# Fitting a nanobody to Treponema RsfS

The surface this nanobody covers on RsfS, the ribosomal silencing factor of Treponema, has two parts. A helical stretch presents aromatic and charged side chains, and beside it lies a largely hydrophobic patch of strands, bordered by loops carrying arginine and lysine.

Target sequence: MSANGAASAVAEALCDARAEDVCVFDVSARCGWADFAVVATVPGLLHGTHRLVCEQAARFGLREVHRKKRGLCEEQWRVLDFGSILVHLMSAQARAFYDLDRLWQDCLVAR

Starting binder: EVQLVESGGGLVQPGGSLRLSCAASGFTISDSFMSWVRQAPGKGLEWIGRIYDDGEIYYNPSLESLVTISRDNSKNTLYLQMNSLRAEDTATYYCARIVWPLGDPFDPFEVYWGQGTTVTVSS

In silico complex, binder last:
């Protein structure tokens, strides 16, 4: 089972579901416990996209570990923890405000 | 203790200008990822722009023509210059320090907020 394969499949599913700016970052050198973070801008409500990601991860044997994220608004930003991969679902405003793309710019996985 | 104190808000006529200040203590503003955000009455937060430790500045495209972010490192102060103000710019304006702690991609930020300063644009 490959975390890279699971991250890629989730990213493809997000693109197919019309999420925007879907990026995969190799965070393994920065974190020590997770290998990849997938970041996507989701127009509209996050709930349906959350379920889609869980379904895709399940095909790779990955189950969500439910953790509470400290922060202002889960409707603007959800982080889905599957252990080896993490999936950040963000509104456009949340993505602009936090700018994960700059934080992890050196970790971007080429297609 | 990290503190951010916004000031410079008040009543201004349409078309006017204001410069807001965010005085920082407990950390060095020039080493930090800083942002301005506003909240109009009854509305959600709207990101205005950010300045990075290397001095690069990015703006919300919808506001870019109206605002300029700057900082004075000797005063440890962040500024927001606003021009050609309109009634829809009435809001509480907040500065924020965003910290990227190493080692946790699940929760990669801490955000420290100021109290806000209120701008009212009215005749």
């Amino acid at each position: 089972m490959s975390a890279n394969g699971a991250a890629s499949a989730v990213a493809e599913a997000l693109c197919d579901a019309r999420a925007e700016d879907v990026c995969v970052f190799d965070v393994s050198a920065r974190c020590g416990w997770a290998d990849f973070a997938v970041v996507a801008t989701v127009p509209g409500l996050l709930h349906g996209t959350h379920r889609l990601v869980c379904e895709q991860a399940a095909r790779f044997g990955l189950r969500e570990v439910h953790r509470k994220k400290r922060g202002l608004c889960e409707e603007q930003w959800r982080v889905l923890d599957f252990g080896s991969i993490l999936v950040h679902l963000m509104s456009a405003q949340a993505r602009a405000f936090y700018d994960l793309d700059r934080l992890w710019q050196d970790c971007l996985v080429a297609r | 203790e990290v503190q951010l104190v916004e000031s410079g808000g008040g009543l201004v006529q349409p078309g006017g200008s204001l410069r807001l200040s965010c005085a920082a203590s407990g950390f060095t503003i020039s080493d930090s990822f800083m942002s301005w955000v506003r909240q109009a009455p009854g509305k959600g937060l709207e990101w205005i722009g950010r300045i990075y430790d290397d001095g690069e500045i990015y703006y919300n495209p919808s506001l870019e023509s109206l605002v300029t972010i700057s900082r004075d490192n000797s005063k440890n102060t962040l500024y927001l210059q606003m021009n050609s103000l309109r009634a829809e710019d009435t809001a509480t304006y907040y500065c924020a320090r965003i910290v990227w702690p190493l080692g946790d991609p699940f929760d990669p930020f801490e955000v420290y907020w100021g109290q806000g300063t209120t701008v009212t644009v009215s005749s």

Every structure and binding effect here is inferred by computation, and none is measured. Numbering runs sequentially along each chain, without an antibody scheme. All mutations are in the binder, and each mutant is built on and compared with the reference, the best design so far.

## 1. F33->Y

Would you expect F33->Y to help this binder engage the target?

Prediction: No, engagement seems unaffected. In CDR1, phenylalanine rests against target Y98, whereas tyrosine only grazes target R102. The original contact appears dispensable, and the reference stays.

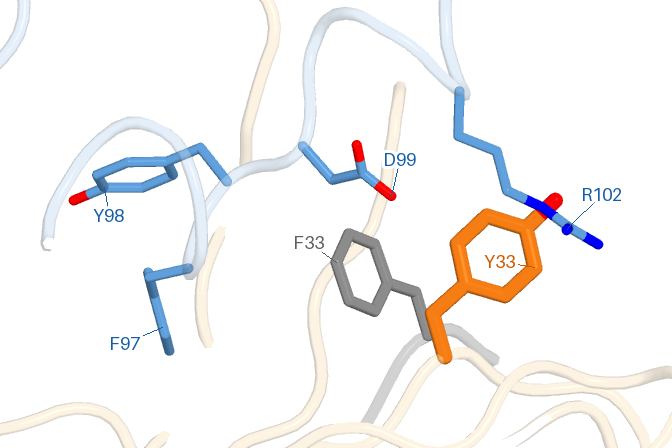
F33->Y, with the old side chain gray, the new one orange, and target F97, Y98, D99 and R102 blue. Only one of the repeated predictions is pictured each time, with dashes for its possible hydrogen bonds; only those that persist from model to model count as bonds in the text.

## 2. D104->R

Is binding lost with D104->R?

Prediction: Yes, binding declines. This CDR3 aspartate lightly touches target W33 and R67. With arginine, the binder adopts a different pose in which the new residue just reaches target Y98. Reversing the charge near target R67 may disfavor the original arrangement.

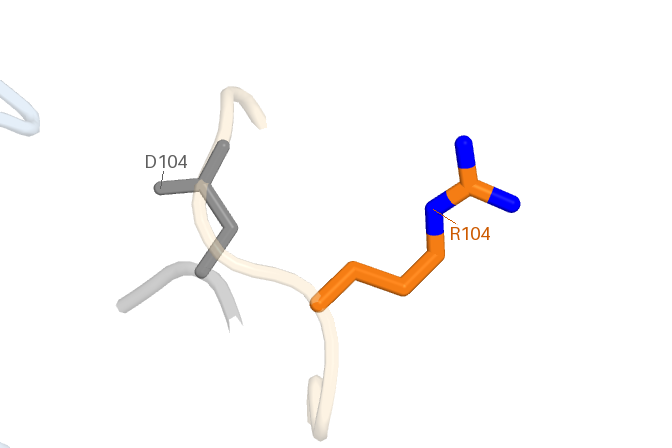
D104->R, with the old binder laid onto the new pose and no target residue close enough to draw.

## 3. P108->Y

What does P108->Y do to the strength of the complex?

Prediction: It weakens it greatly. This CDR3 proline nestles against target W77, H88 and L100, and the mutant has no reliable binding pose. Tyrosine is probably too bulky here, and it also removes proline's restraint on the backbone.

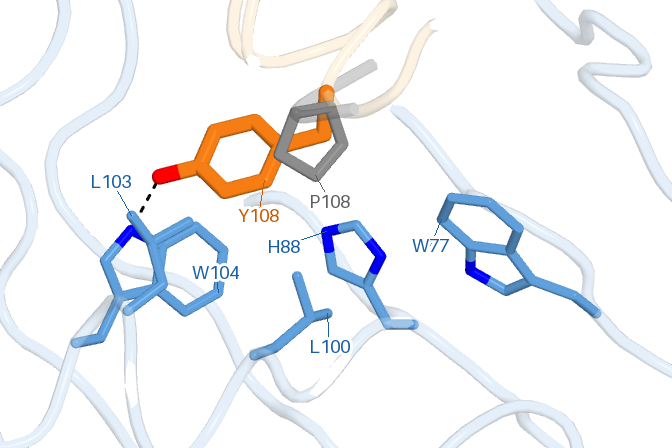
P108->Y among target W77, H88, L100, L103 and W104.

## 4. D104->N

Please excuse the basic question, but what does D104->N do to affinity for the target?

Prediction: It reduces it sharply. Asparagine is nearly the same shape as aspartate, yet the binder can no longer be placed with confidence. Both replacements at this position remove a negative charge, which may matter, but the faint contacts with target W33 and R67 do not explain so large a loss.

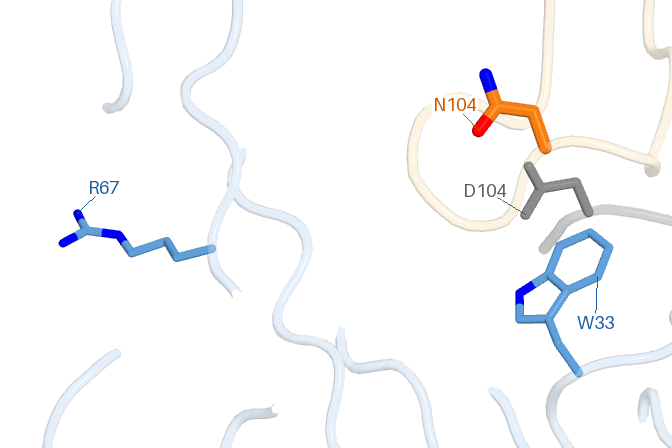
D104->N beside target W33 and R67.

## 5. F109->V

Does F109->V disrupt the binder's association with the target?

Prediction: No, association is promoted. This CDR3 position keeps target W77 and Y98 and gives up target L100. Meanwhile, binder W100 gains contact with target D99, and binder V111 with target Y98. The smaller side chain may let the surrounding loop settle closer. This mutant becomes the reference.

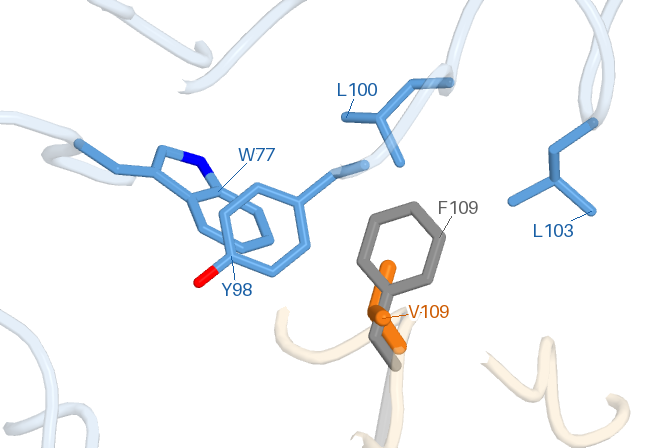
F109->V with target W77, Y98, L100 and L103.

## 6. E56->D

Would you expect E56->D to help the binder engage RsfS?

Prediction: No, engagement looks much the same. Either acid at this CDR2 position forms a salt bridge with target R102, so the pairing seems to tolerate a shorter side chain. The reference keeps E56.

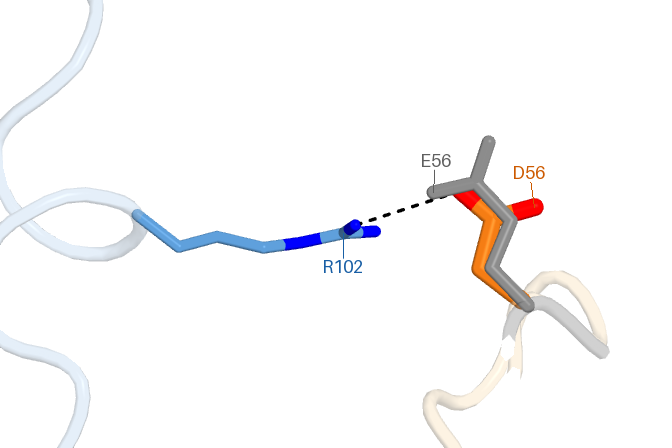
E56->D beside target R102.

## 7. F106->D

Is binding lost with F106->D?

Prediction: Yes, binding declines steeply. In CDR3, F106 lies against target W33, R67, K69, V79, D81 and L86, and makes a backbone hydrogen bond to that same K69. Aspartate leaves no dependable pose. It likely sacrifices the ring's broad packing while bringing a charge close to hydrophobic groups and target D81.

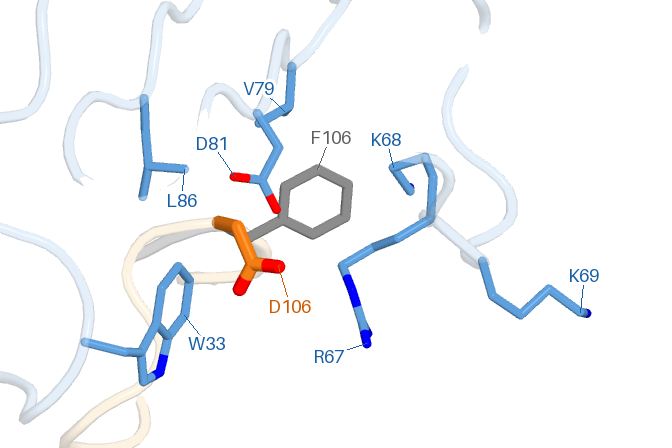
F106->D among target W33, R67, K68, K69, V79, D81 and L86.

## 8. Y52->T

What does Y52->T do to the strength of the complex?

Prediction: It weakens it. The CDR2 tyrosine hydrogen-bonds to target D99 and leans on target R102, which threonine scarcely reaches. Binder F33 picks up contact with that arginine, but binder E56 loses its salt bridge to it. The long aromatic side chain may help organize this polar cluster.

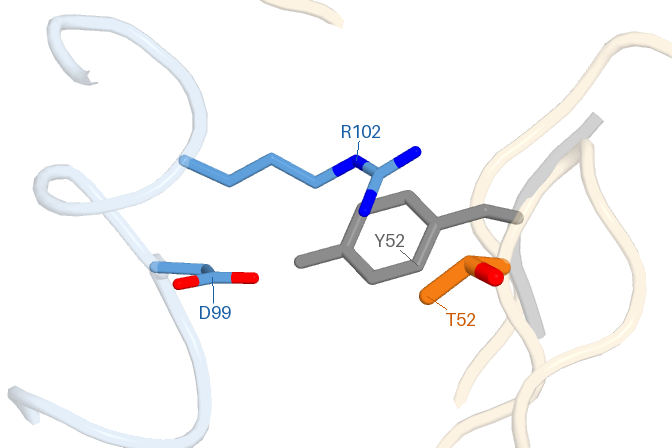
Y52->T with target D99 and R102.

## 9. W100->Y

Another basic question: what does W100->Y do to affinity?

Prediction: It raises it. In CDR3, tyrosine keeps tryptophan's hydrogen bond to the backbone of target Y98 and its contact with target L103, but stops packing against target D99 and R102. Binder P105 gains contact with target W33. A smaller ring may seat the loop better. Y100 joins V109 in the reference.

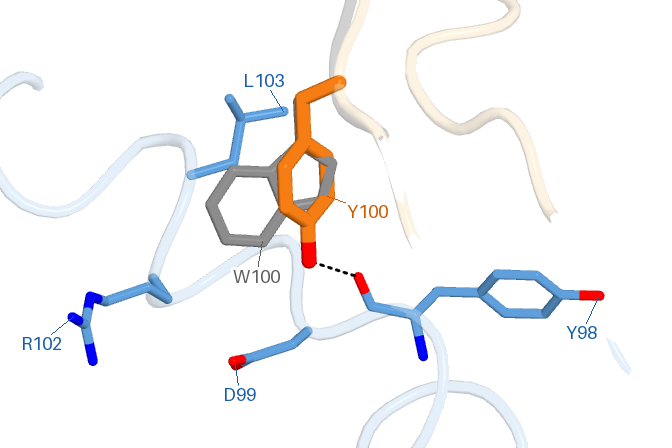
W100->Y with target Y98, D99, R102 and L103.

## 10. R50->F/I98->M

Does R50->F/I98->M disrupt association with the target?

Prediction: Yes, severely. R50 in CDR2 forms a salt bridge with target D99 and a hydrogen bond to the backbone of target A96; phenylalanine can make neither and only skims the surface. In CDR3, M98 keeps isoleucine's contact with target F97 and adds target Y98.

Binder S35 and binder A96 both lose target F97, and binder W47 loses its backbone hydrogen bond to target Q93, although the backbones of binder G103 and target R30 gain one. Removing the arginine is a plausible cause, but neither mutation is tested alone.

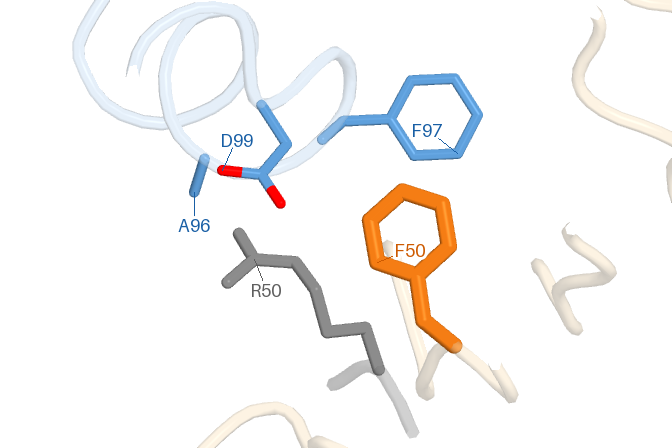
R50->F beside target A96, F97 and D99.

## 11. L102->Y

Would you expect L102->Y to help this binder engage the target?

Prediction: No, engagement seems unchanged. This CDR3 leucine has no lasting contact with the target, and tyrosine merely brushes target R30, apparently too lightly to matter. The reference stays.

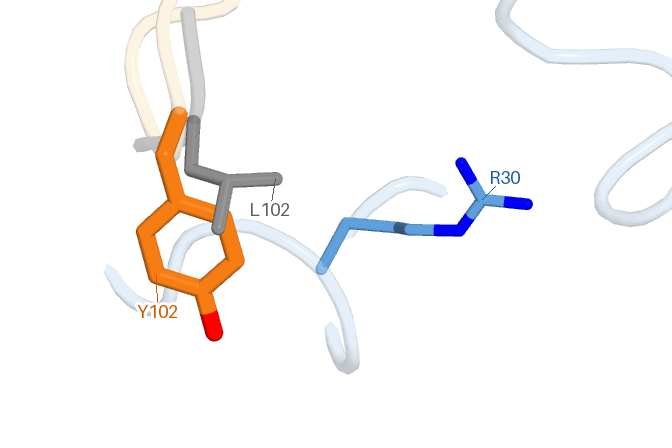
L102->Y near target R30.

## 12. P101->N/L102->Y

Is binding lost with P101->N/L102->Y?

Prediction: No, it is gained. Neither proline nor asparagine at CDR3 position 101 holds a steady target contact, but Y102 now sits against target R30 and L103. A salt bridge that the reference makes between binder D104 and target R67 disappears. Since L102->Y alone is neutral, replacing the neighboring proline may free the loop to position the ring. Both mutations enter the reference.

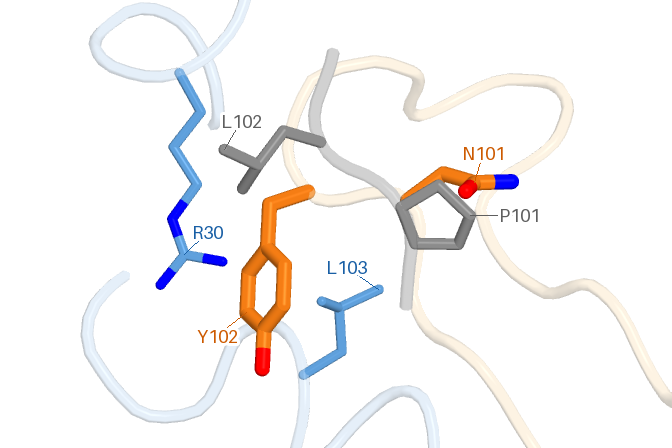
P101->N/L102->Y with target R30 and L103.

## 13. P105->H/V111->W

What does P105->H/V111->W do to the strength of the complex?

Prediction: It weakens it drastically. In CDR3, P105 fits against target V27, C31, W33, L86 and W104, with a backbone hydrogen bond to target H88, while binder V111 meets target F97 and Y98. The mutant yields no trustworthy pose. Either larger side chain could crowd the interface, and their effects cannot be separated.

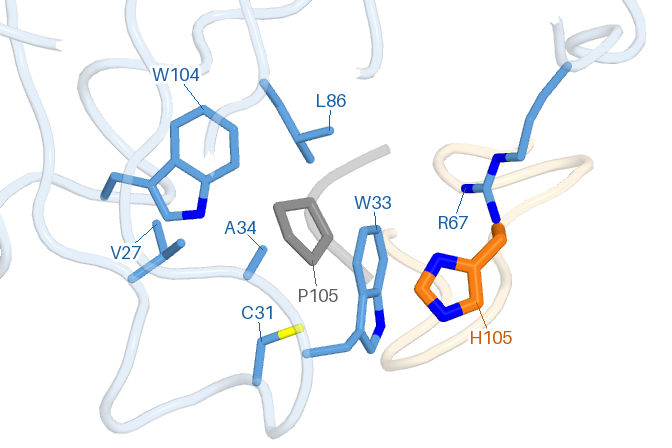
P105->H, with the mutant laid onto the earlier pose, among target V27, C31, W33, A34, R67, L86 and W104.

## 14. G103->Y/E110->P

Put simply, what does G103->Y/E110->P do to affinity?

Prediction: It reduces it greatly. Of these CDR3 residues, only G103 touches the target, faintly, at target R30 and C31, and neither replacement makes steady contact. The pose shifts, binder Y100 loses a hydrogen bond to the backbone of target D99, and binder V109 leaves target W77. Removing a glycine, adding a proline, or both may reshape the loop.

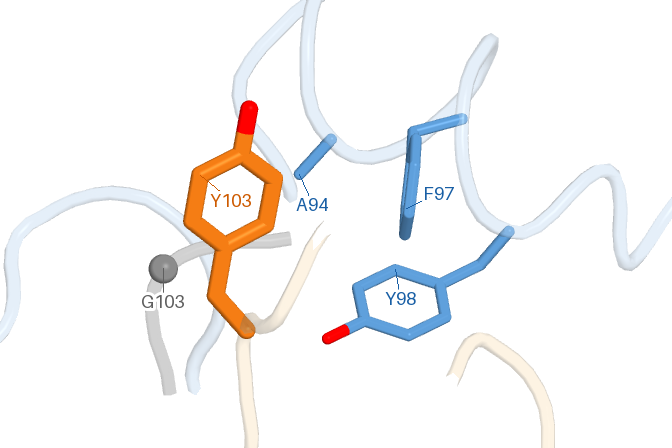
G103->Y, with the old binder laid onto the new pose, and target A94, F97 and Y98.

## 15. V111->S

Does V111->S disrupt the binder's association with RsfS?

Prediction: No, association is about the same. Valine contacts target F97 and Y98, while serine hardly reaches the latter. Binder F33 and I98 both gain contact with target Y98, which may compensate. The reference keeps V111.

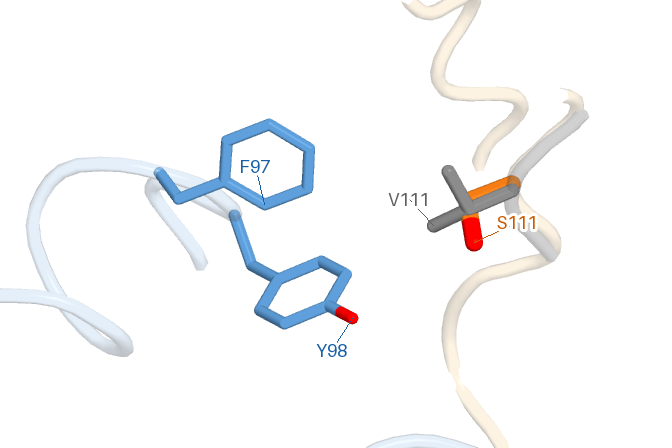
V111->S beside target F97 and Y98.

## 16. Y100->F/D107->Y

Would you expect Y100->F/D107->Y to help engagement?

Prediction: No, it seems unaffected. F100 lacks tyrosine's hydrogen bonds to the backbone of target Y98 and D99, but keeps target L103 and adds target R102. Further along CDR3, position 107 trades a salt bridge with target K69 for glancing contacts with target R67, K68 and R70. Binder V109 loses target W77. Gains and losses may cancel, and neither mutation is kept.

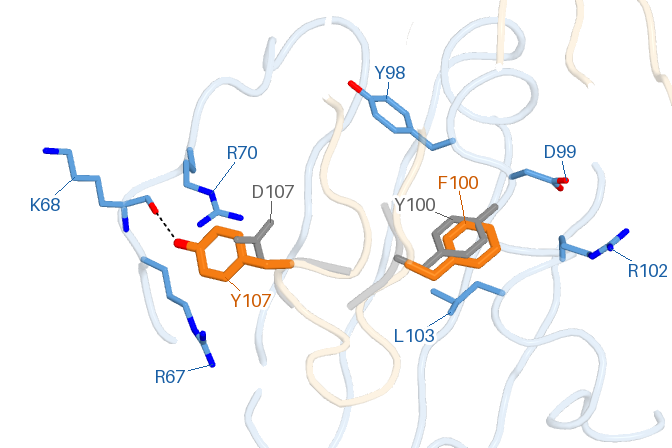
Y100->F/D107->Y with target R67, K68, R70, Y98, D99, R102 and L103.

## 17. P108->W

Is binding lost with P108->W?

Prediction: Yes, binding falls a long way. The proline now lies against target W77, H88, L100 and W104, and with tryptophan no convincing pose emerges. As with tyrosine, a large aromatic seems unable to replace a compact, rigid residue here.

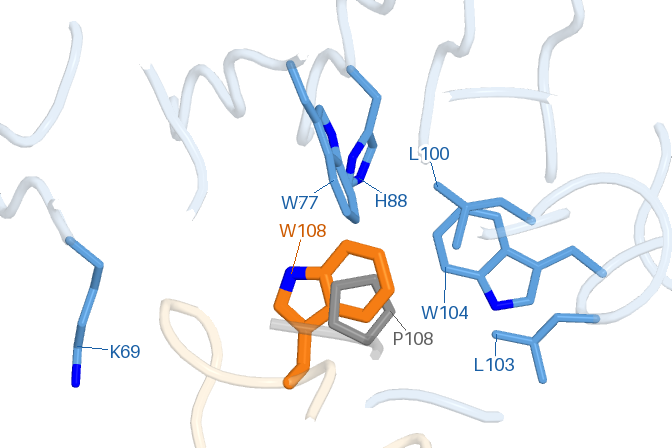
P108->W among target K69, W77, H88, L100, L103 and W104.

## 18. D107->Y

What does D107->Y alone do to the strength of the complex?

Prediction: Nothing notable. The salt bridge with target K69 gives way to packing against target R70, apparently an even exchange. This suggests that Y100->F is also roughly neutral in mutant 16. The reference keeps D107.

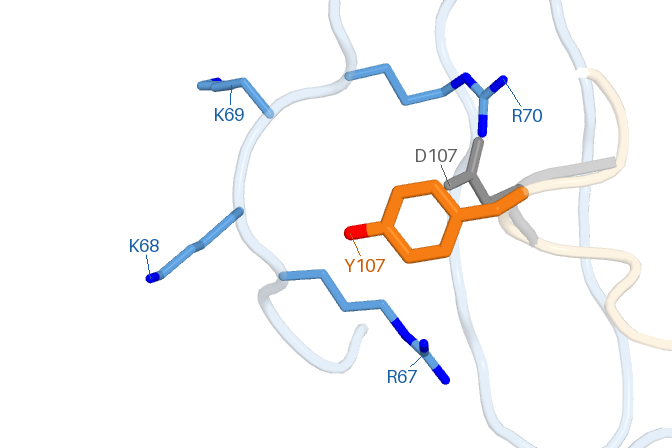
D107->Y with target R67, K68, K69 and R70.

## What RsfS wants from a binder

The best design is mutant 12, which carries W100->Y/P101->N/L102->Y/F109->V and is predicted to bind far better than the start.

Final binder: EVQLVESGGGLVQPGGSLRLSCAASGFTISDSFMSWVRQAPGKGLEWIGRIYDDGEIYYNPSLESLVTISRDNSKNTLYLQMNSLRAEDTATYYCARIVYNYGDPFDPVEVYWGQGTTVTVSS

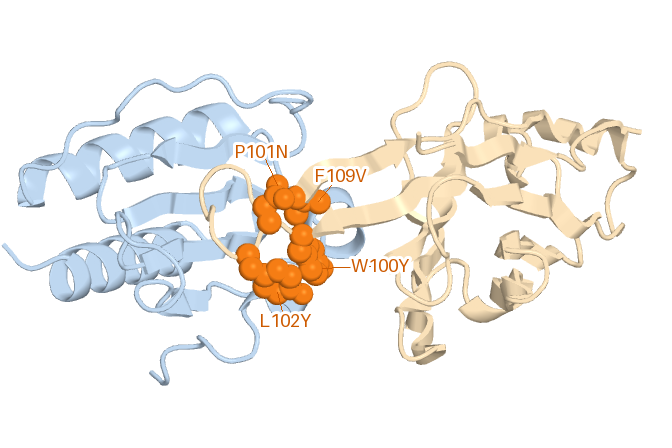
The whole final complex, with the target pale blue, the binder pale orange, and side chains that differ from the start as orange spheres.

The predictions favor a CDR3 that covers the target's hydrophobic patch with compact prolines at 105 and 108 and an aromatic ring at 106. On the helical side, they favor nonpolar packing around target F97, supplied by binder residues including V37, W47, I98 and W113. Next to it, CDR2 supplies complementary polar groups: binder R50 and Y52 hold target D99, and acids at binder positions 54 and 56 pair with target R102.

Elsewhere in CDR3, modelled fit matters more than bulk. The predictions favor valine at 109, a single aromatic ring at 100, and tyrosine at 102 when asparagine precedes it. Binder positions 33, 56 and 107 tolerate the replacements tried, and 111 accepts serine.

The predictions argue against large aromatics at binder position 108, aspartate at 106, shortening Y52 to threonine, and replacing D104, even though its salt bridge is not retained. They also strongly disfavor R50->F/I98->M, P105->H/V111->W and G103->Y/E110->P as pairs. The last of these suggests that residues with almost no target contact can still determine how the loop sits.